User: Which surface of the target does this 74-residue minibinder cover? The target is a putative endonuclease with a SegE-like GIY-YIG domain, from an unclassified Agrobacterium.

Target: MWLYQGKEFTSADISNFYGFVYLITETATGRKYIGRKAFRSKRTLPPLKGKSRKRSKITESDWQTYYGSNTTLKELVAANGPDGFKREILHLCRSSSECGYFEAKAQFDHDVLLDPAYFNDWIMCRVSRKHVKNLNTPAINRQTGEPRPWTINDLLNSKLC

Starting binder: GLSWAEEVDLFIASLADWMKDNFGEDEDEAYKSISSLYNNNPEFRAMFDKALDAVLKGEDREDHLRMLYYKGLQ

In silico complex, binder last:
Amino acid sequence: MWLYQGKEFTSADISNFYGFVYLITETATGRKYIGRKAFRSKRTLPPLKGKSRKRSKITESDWQTYYGSNTTLKELVAANGPDGFKREILHLCRSSSECGYFEAKAQFDHDVLLDPAYFNDWIMCRVSRKHVKNLNTPAINRQTGEPRPWTINDLLNSKLC
Amino acid sequence: GLSWAEEVDLFIASLADWMKDNFGEDEDEAYKSISSLYNNNPEFRAMFDKALDAVLKGEDREDHLRMLYYKGLQ
């Protein structure tokens, strides 16, 4: 199962989120992996009969059974079973751009390429102001209903007012 | 099923669409660039074919598209 803020996260909790940044921990050793995963999968299909334009199909992704992209980690899960691995959502993302930004931030903040406890072997990022434009949308004060500035903590905690 | 050539074409189109969705790149220009690279660069073709094979065997599509983008196109 996936945990978010200590609670089980299920398909009922997806709301309008695009995806998430995650931490996977091998419980016996403390070895870790930080990555990202989308809730939905998009793939290109051949054109319909008599048409020239390719199509897109969007379905729920395999996020519920997913144990990361790292080959060594996947092999360990296959060999030892999933029960030895804790899966935690660190941040719920509203777009692929947010996921790209917050994955890179989490990977750098945890020094995943320097700390030998991490399975991570490279950081894949390309970020610009376009990737964080949604961070400037005002947050809402729940008590007053009035706009307030977003903080990085609001986004890291995924508190959508 | 689809031939290997058809699967390659669809996967090129998928990568171009992913680049549009993630970075706002022109999908048609991305498709042309990836197609040219696939046909003319043996190192890229080998990486691409390995990724496509993995996806056809059930590995995550977006993971492999991201890998191809960052390792193959950047």

Expert: It covers a largely basic surface of strands and loops. Binder helix 1 lies along target K42 to P46 and K54, while helix 4 meets target R36, E103 and the loop from W122 to R126. All structures and binding outcomes here are computed predictions, not experimental measurements. Each step mutates the parent sequence, meaning the best design so far.

User: Would a variant with L2M, D9N and D17N be preferred over the parent sequence?

Expert: No, the parent is predicted to bind far better. Its L2 touches target P46, while D9 and D17 form salt bridges with target K54 and K42. The variant cannot be placed reliably. Neutralizing the acids may be responsible, but no mutation is tested alone here.

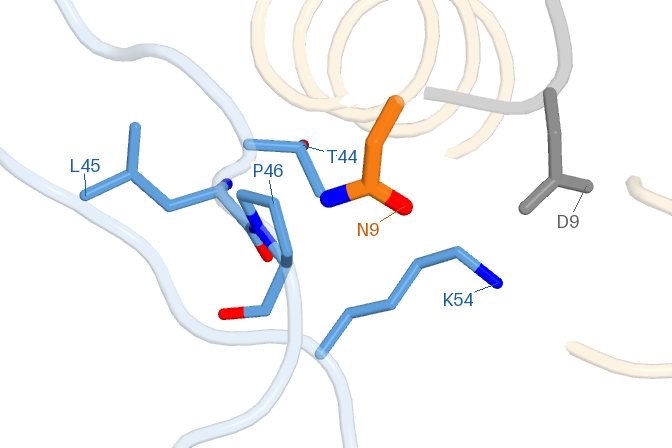
D9N on the parent's pose near target K54, with the old side chain gray, the new orange and target residues blue. Here and below, any dashes link polar atoms that lie close in one sampled model; some don't hold up in repeat predictions, and the text doesn't count them.

User: What would you expect Y69H to do to binding?

Expert: Probably weaken it, so the parent stays. In helix 4, histidine keeps tyrosine's hydrogen bond to target R126 and adds packing there, and binder M67 gains contact with target M124. However, binder Y70 loses its contact with target C125 and its bond to the target R126 backbone, so the cost may be indirect.

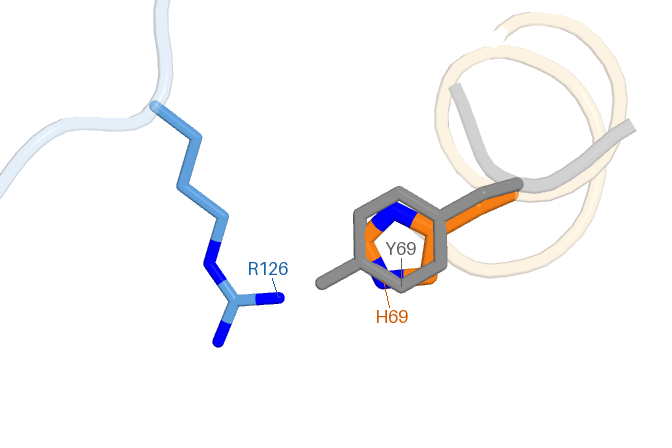
Y69H beside target R126.

User: Would R61K, M67I, Y70F and K71L together outcompete the parent?

Expert: Plausibly not; they are predicted to be evenly matched, so the parent stays. Within helix 4, K61 trades an approach to the like-charged target R43 for a hydrogen bond to the target K42 backbone, and I67 only grazes target M124. F70 loses target W122 and the R126 backbone bond but keeps its other packing, while L71 still touches target W122.

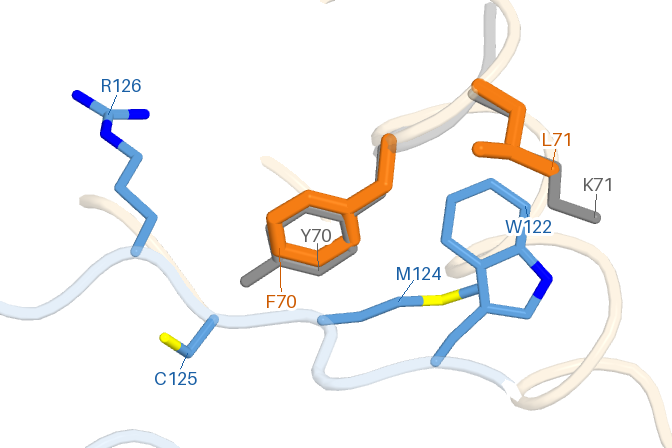
Y70F and K71L with target W122, M124, C125 and R126.

User: If I introduce A13S, R66K and Y70F, does binding go down?

Expert: No, predicted binding goes up, and this becomes the parent sequence. Where alanine only touched target K54, S13 hydrogen-bonds to it and rests against target T44. K66 keeps the salt bridge to target E103 and shifts its packing from target R36 to M124. F70 changes as in the previous step. Elsewhere, binder N22 switches its hydrogen bond from target S96 to R36, and salt bridges to target K74 and R36 disappear. The serine hydroxyl may help, but credit cannot be assigned.

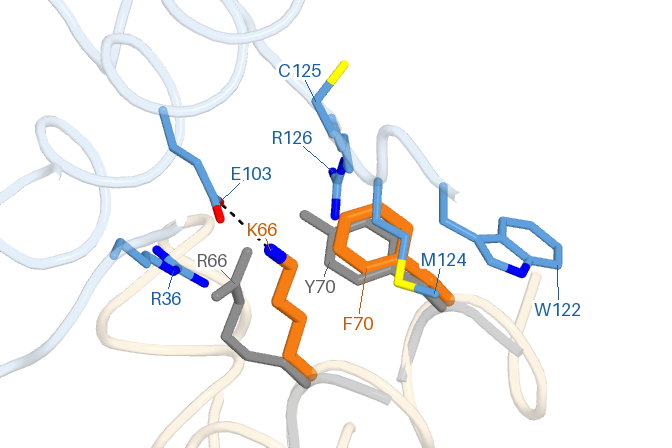
Y70F and R66K with target R36, E103, M124 and R126.

User: In which direction does D9E shift affinity?

Expert: Sharply downward in the prediction, so it is discarded. D9 in helix 1 pairs with target K54, whereas the glutamate variant finds no convincing placement. Both are acids, suggesting that this position needs aspartate's shorter reach and that charge alone is insufficient.

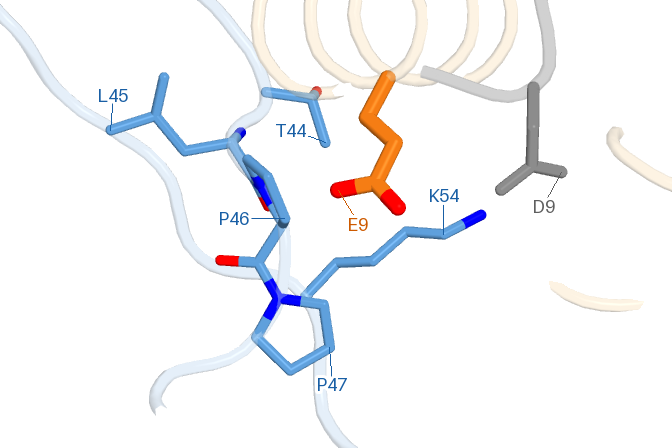
D9E on the parent's pose near target P46 and K54.

User: Would D9Q, D17W and N22H be preferred over the parent?

Expert: No, the parent is expected to bind much better. These helix 1 positions supply salt bridges to target K54 and K42 and a hydrogen bond to target R36. The variant has no dependable binding mode. Given the previous step, losing D9 could suffice.

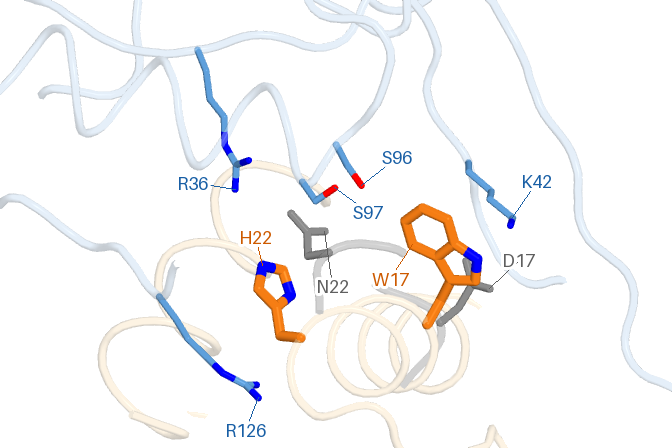
N22H and D17W on the parent's pose near target R36, K42 and S96.

User: What should L10F, E25M, D63M and K71L do to binding?

Expert: Probably weaken it greatly, and the modelled placement is uncertain. In the retained parent, L10 nestles among target T44, L45, P46 and K54, E25 pairs with target R126, D63 bonds to target Y66, and K71 touches target W122 and M124. Crowding by phenylalanine or the missing salt bridge could each contribute.

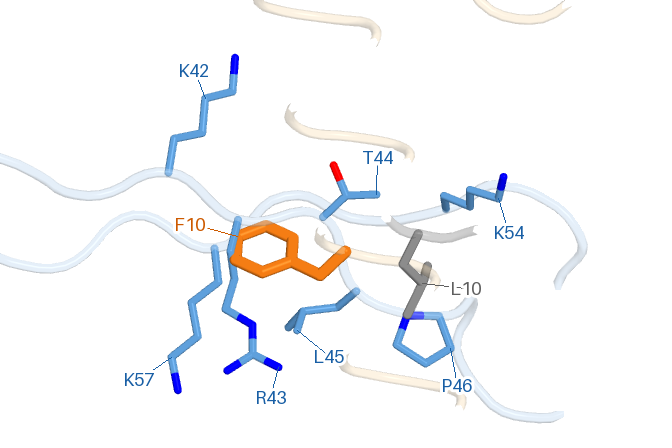
L10F on the parent's pose among target T44, L45, P46 and K54.

User: Would S14D outcompete the parent?

Expert: Yes, it is predicted to, and it is carried forward. Serine in helix 1 hydrogen-bonds to target T44. Aspartate keeps that bond, adds one to the same residue's backbone and lies against target R43. A carboxylate plausibly suits this basic strand because both its oxygens can accept hydrogen bonds.

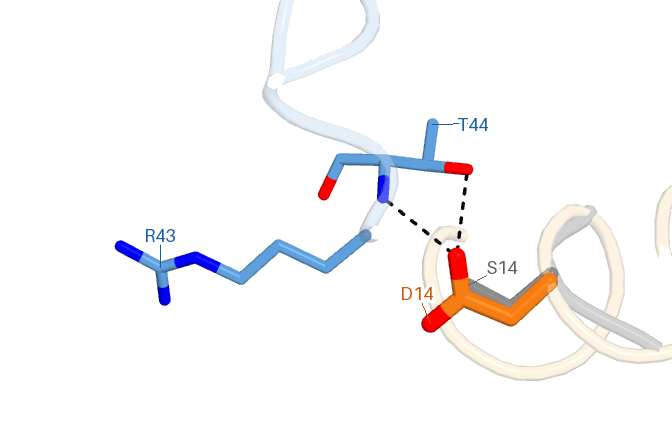
S14D with target R43 and T44.

User: If I introduce L10R, D14Y, F23E and D63F, does binding go down?

Expert: Yes, predicted binding drops steeply, so the parent stays. The binder docks differently, and none of the new residues holds a stable contact. Gone are L10's packing, the hydrogen bonds to target T44 and Y66, and F23's contact with target R126 and H131. Placing charges at hydrophobic positions may contribute.

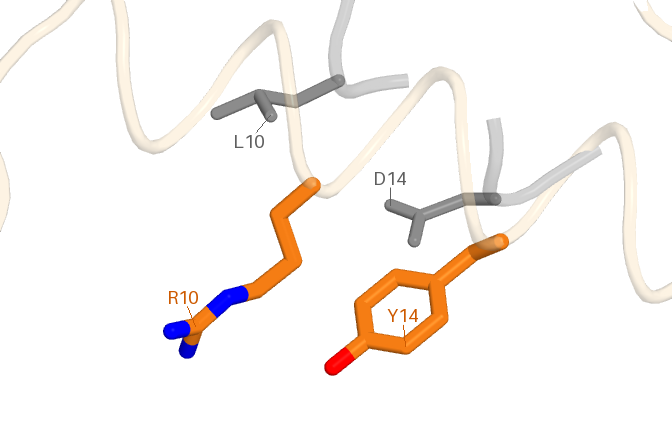
L10R and D14Y, with the parent laid onto the variant's pose.

User: Predict how L10E, N22E and F23Y shift affinity.

Expert: Computed affinity falls a long way, and the variant is dropped. The contacts do not explain it: E10 and Y23 keep their predecessors' packing partners, and E22 turns a hydrogen bond with target R36 into a salt bridge. One possibility is the cost of stripping water from a glutamate in leucine's place.

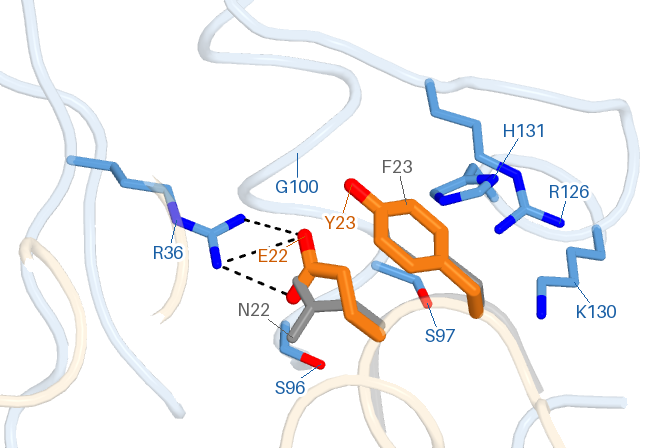
N22E and F23Y with target R36, S96, R126 and H131.

User: Would D14Y, D17E, D60Q and F70M be preferred over the parent?

Expert: No, the prediction strongly favors the parent and cannot position the variant with confidence. The mutations remove the acids facing target T44 and K37, lengthen the one paired with target K42, and replace the ring against target M124 to R126. Their separate costs are unknown.

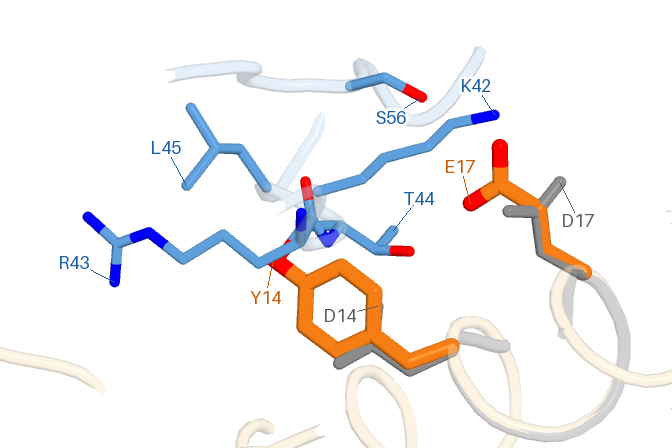
D14Y and D17E on the parent's pose near target K42, R43 and T44.

User: What would you expect from F23Y, Y69R and K71V?

Expert: Much weaker predicted binding, with no trustworthy docking, so the parent stays. Its F23 and Y69 both touch target R126, and K71 lies against target W122 and M124. Arginine might repel target R126, and valine may lack lysine's reach. F23Y also appeared in an earlier large loss, but not alone.

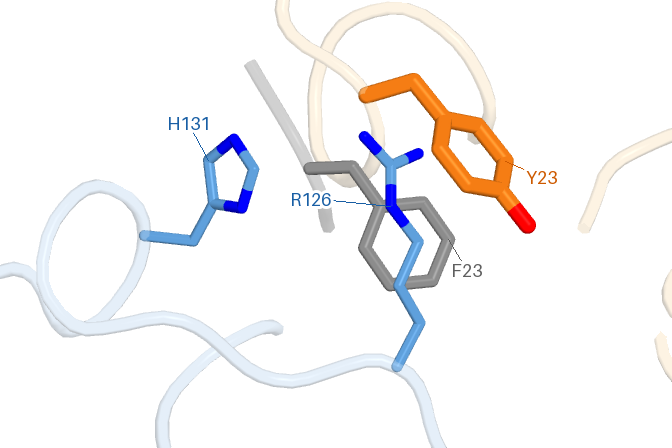
F23Y on the parent's pose near target R126 and H131.

User: Would L2D, D9S, L10A and E62D outcompete the parent?

Expert: No, the variant is predicted to lose by a wide margin. It docks differently: S9 touches target L160 instead of K54, A10 touches target S56, and D2 and D62 leave target P46 and Y18, respectively. Trimming D9 and L10 may remove the anchor for helix 1.

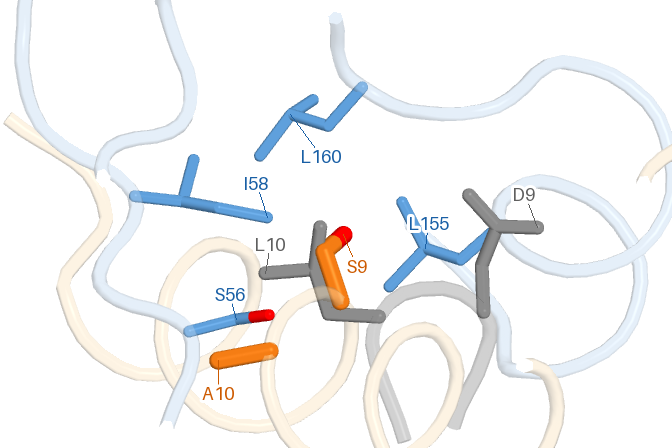
L10A and D9S near target S56 and L160, with the parent laid onto the variant's pose.

User: If I introduce D9E, R61Y and K66D, does binding go down?

Expert: Yes, modelled binding drops heavily, so the parent stays. The binder shifts, E9 loses target K54, Y61 leaves target R43, and D66 pairs with target R53 where lysine paired with target E103. Reversing that charge may hurt, though D9E alone already gives a large loss.

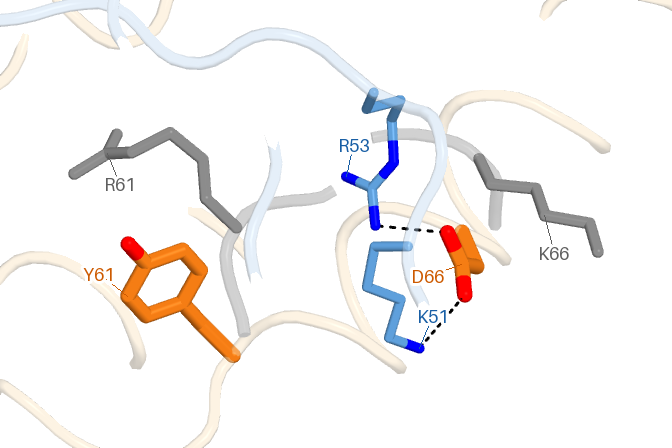
K66D and R61Y near target K51 and R53, with the parent laid onto the variant's pose.

User: In which direction does D63V shift affinity?

Expert: Neither; predicted affinity is about unchanged, and D63 is kept. Valine in helix 4 loses the hydrogen bond to target Y66 but still touches target S69, while binder N22 switches from target R36 to S96. The bond to target Y66 appears dispensable.

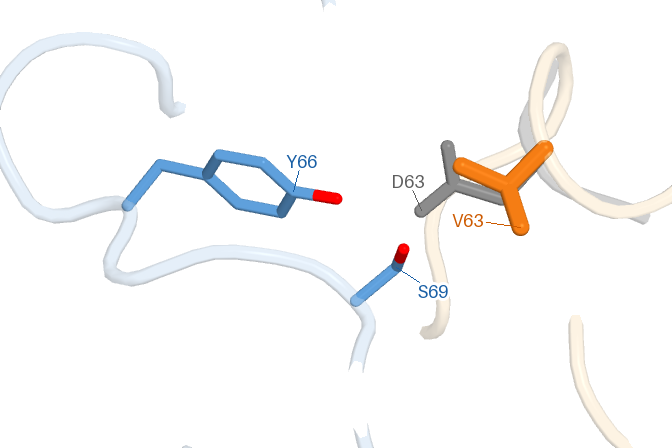
D63V with target Y66 and S69.

User: Would E7D, E43K, R61P and K66R be preferred over the parent?

Expert: Yes, this variant is predicted to bind better and becomes the parent sequence. Binder positions 7 and 43 make no lasting target contact before or after. P61, at the start of helix 4, still touches target R43 but removes a positive charge beside it. Target R43 also gains a salt bridge from binder D14 and packing from binder V55. R66 keeps the bridge to target E103, rests on target R36 and bonds to the target M124 backbone. Reduced repulsion and arginine's added bonding may both help, but neither is isolated.

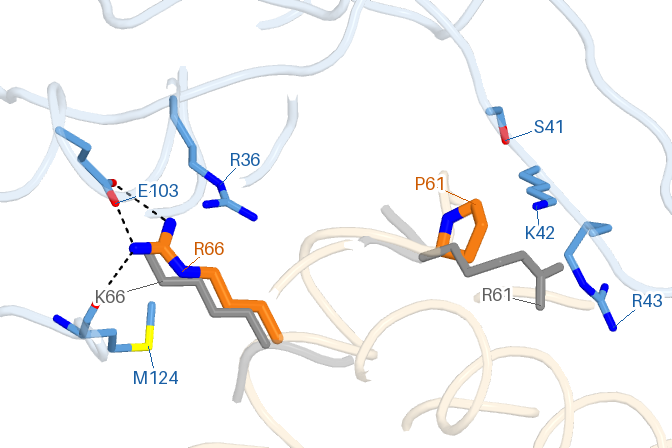
K66R and R61P with target R36, R43, E103 and M124.

User: Which design is best overall, and what does this target want?

Expert: The best carries E7D, A13S, S14D, E43K, R61P and Y70F, with R66 restored. It has a confidently modelled interface and is predicted to bind far better than the start.

Final binder: GLSWAEDVDLFISDLADWMKDNFGEDEDEAYKSISSLYNNNPKFRAMFDKALDAVLKGEDPEDHLRMLYFKGLQ

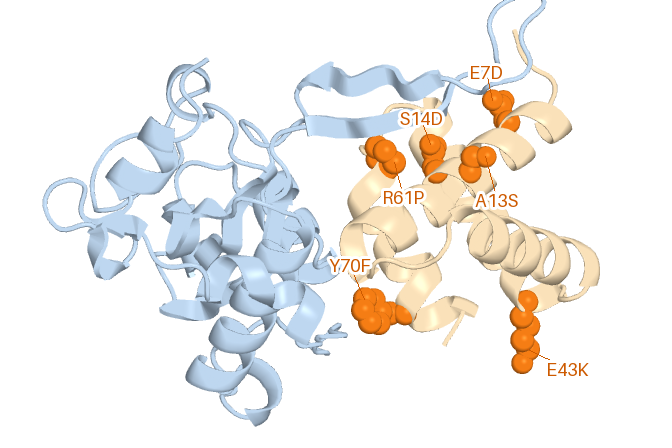
The final complex, with the target pale blue, the binder pale orange and side chains that differ from the start as orange spheres.

The predictions favor short acids along helix 1: D9 for target K54, D14 for target R43 and T44, and D17 and D21 for target K42. Single mutations support D9 and D14, and tyrosine over histidine at binder position 69.

Combined mutations suggest, less firmly, keeping leucine at binder position 10, a small hydrogen-bonding residue at 13, aromatic rings at 23 and 70 around target R126, a positive side chain at 66 for target E103, and uncharged proline at 61 beside target R43. Binder position 63 tolerates valine.

The predictions disfavor replacing D9, even with glutamate. Variants that replace L10, put bulky rings at 14 or 17, or reverse the charge at 66 also fare poorly, although those mutations always come with others.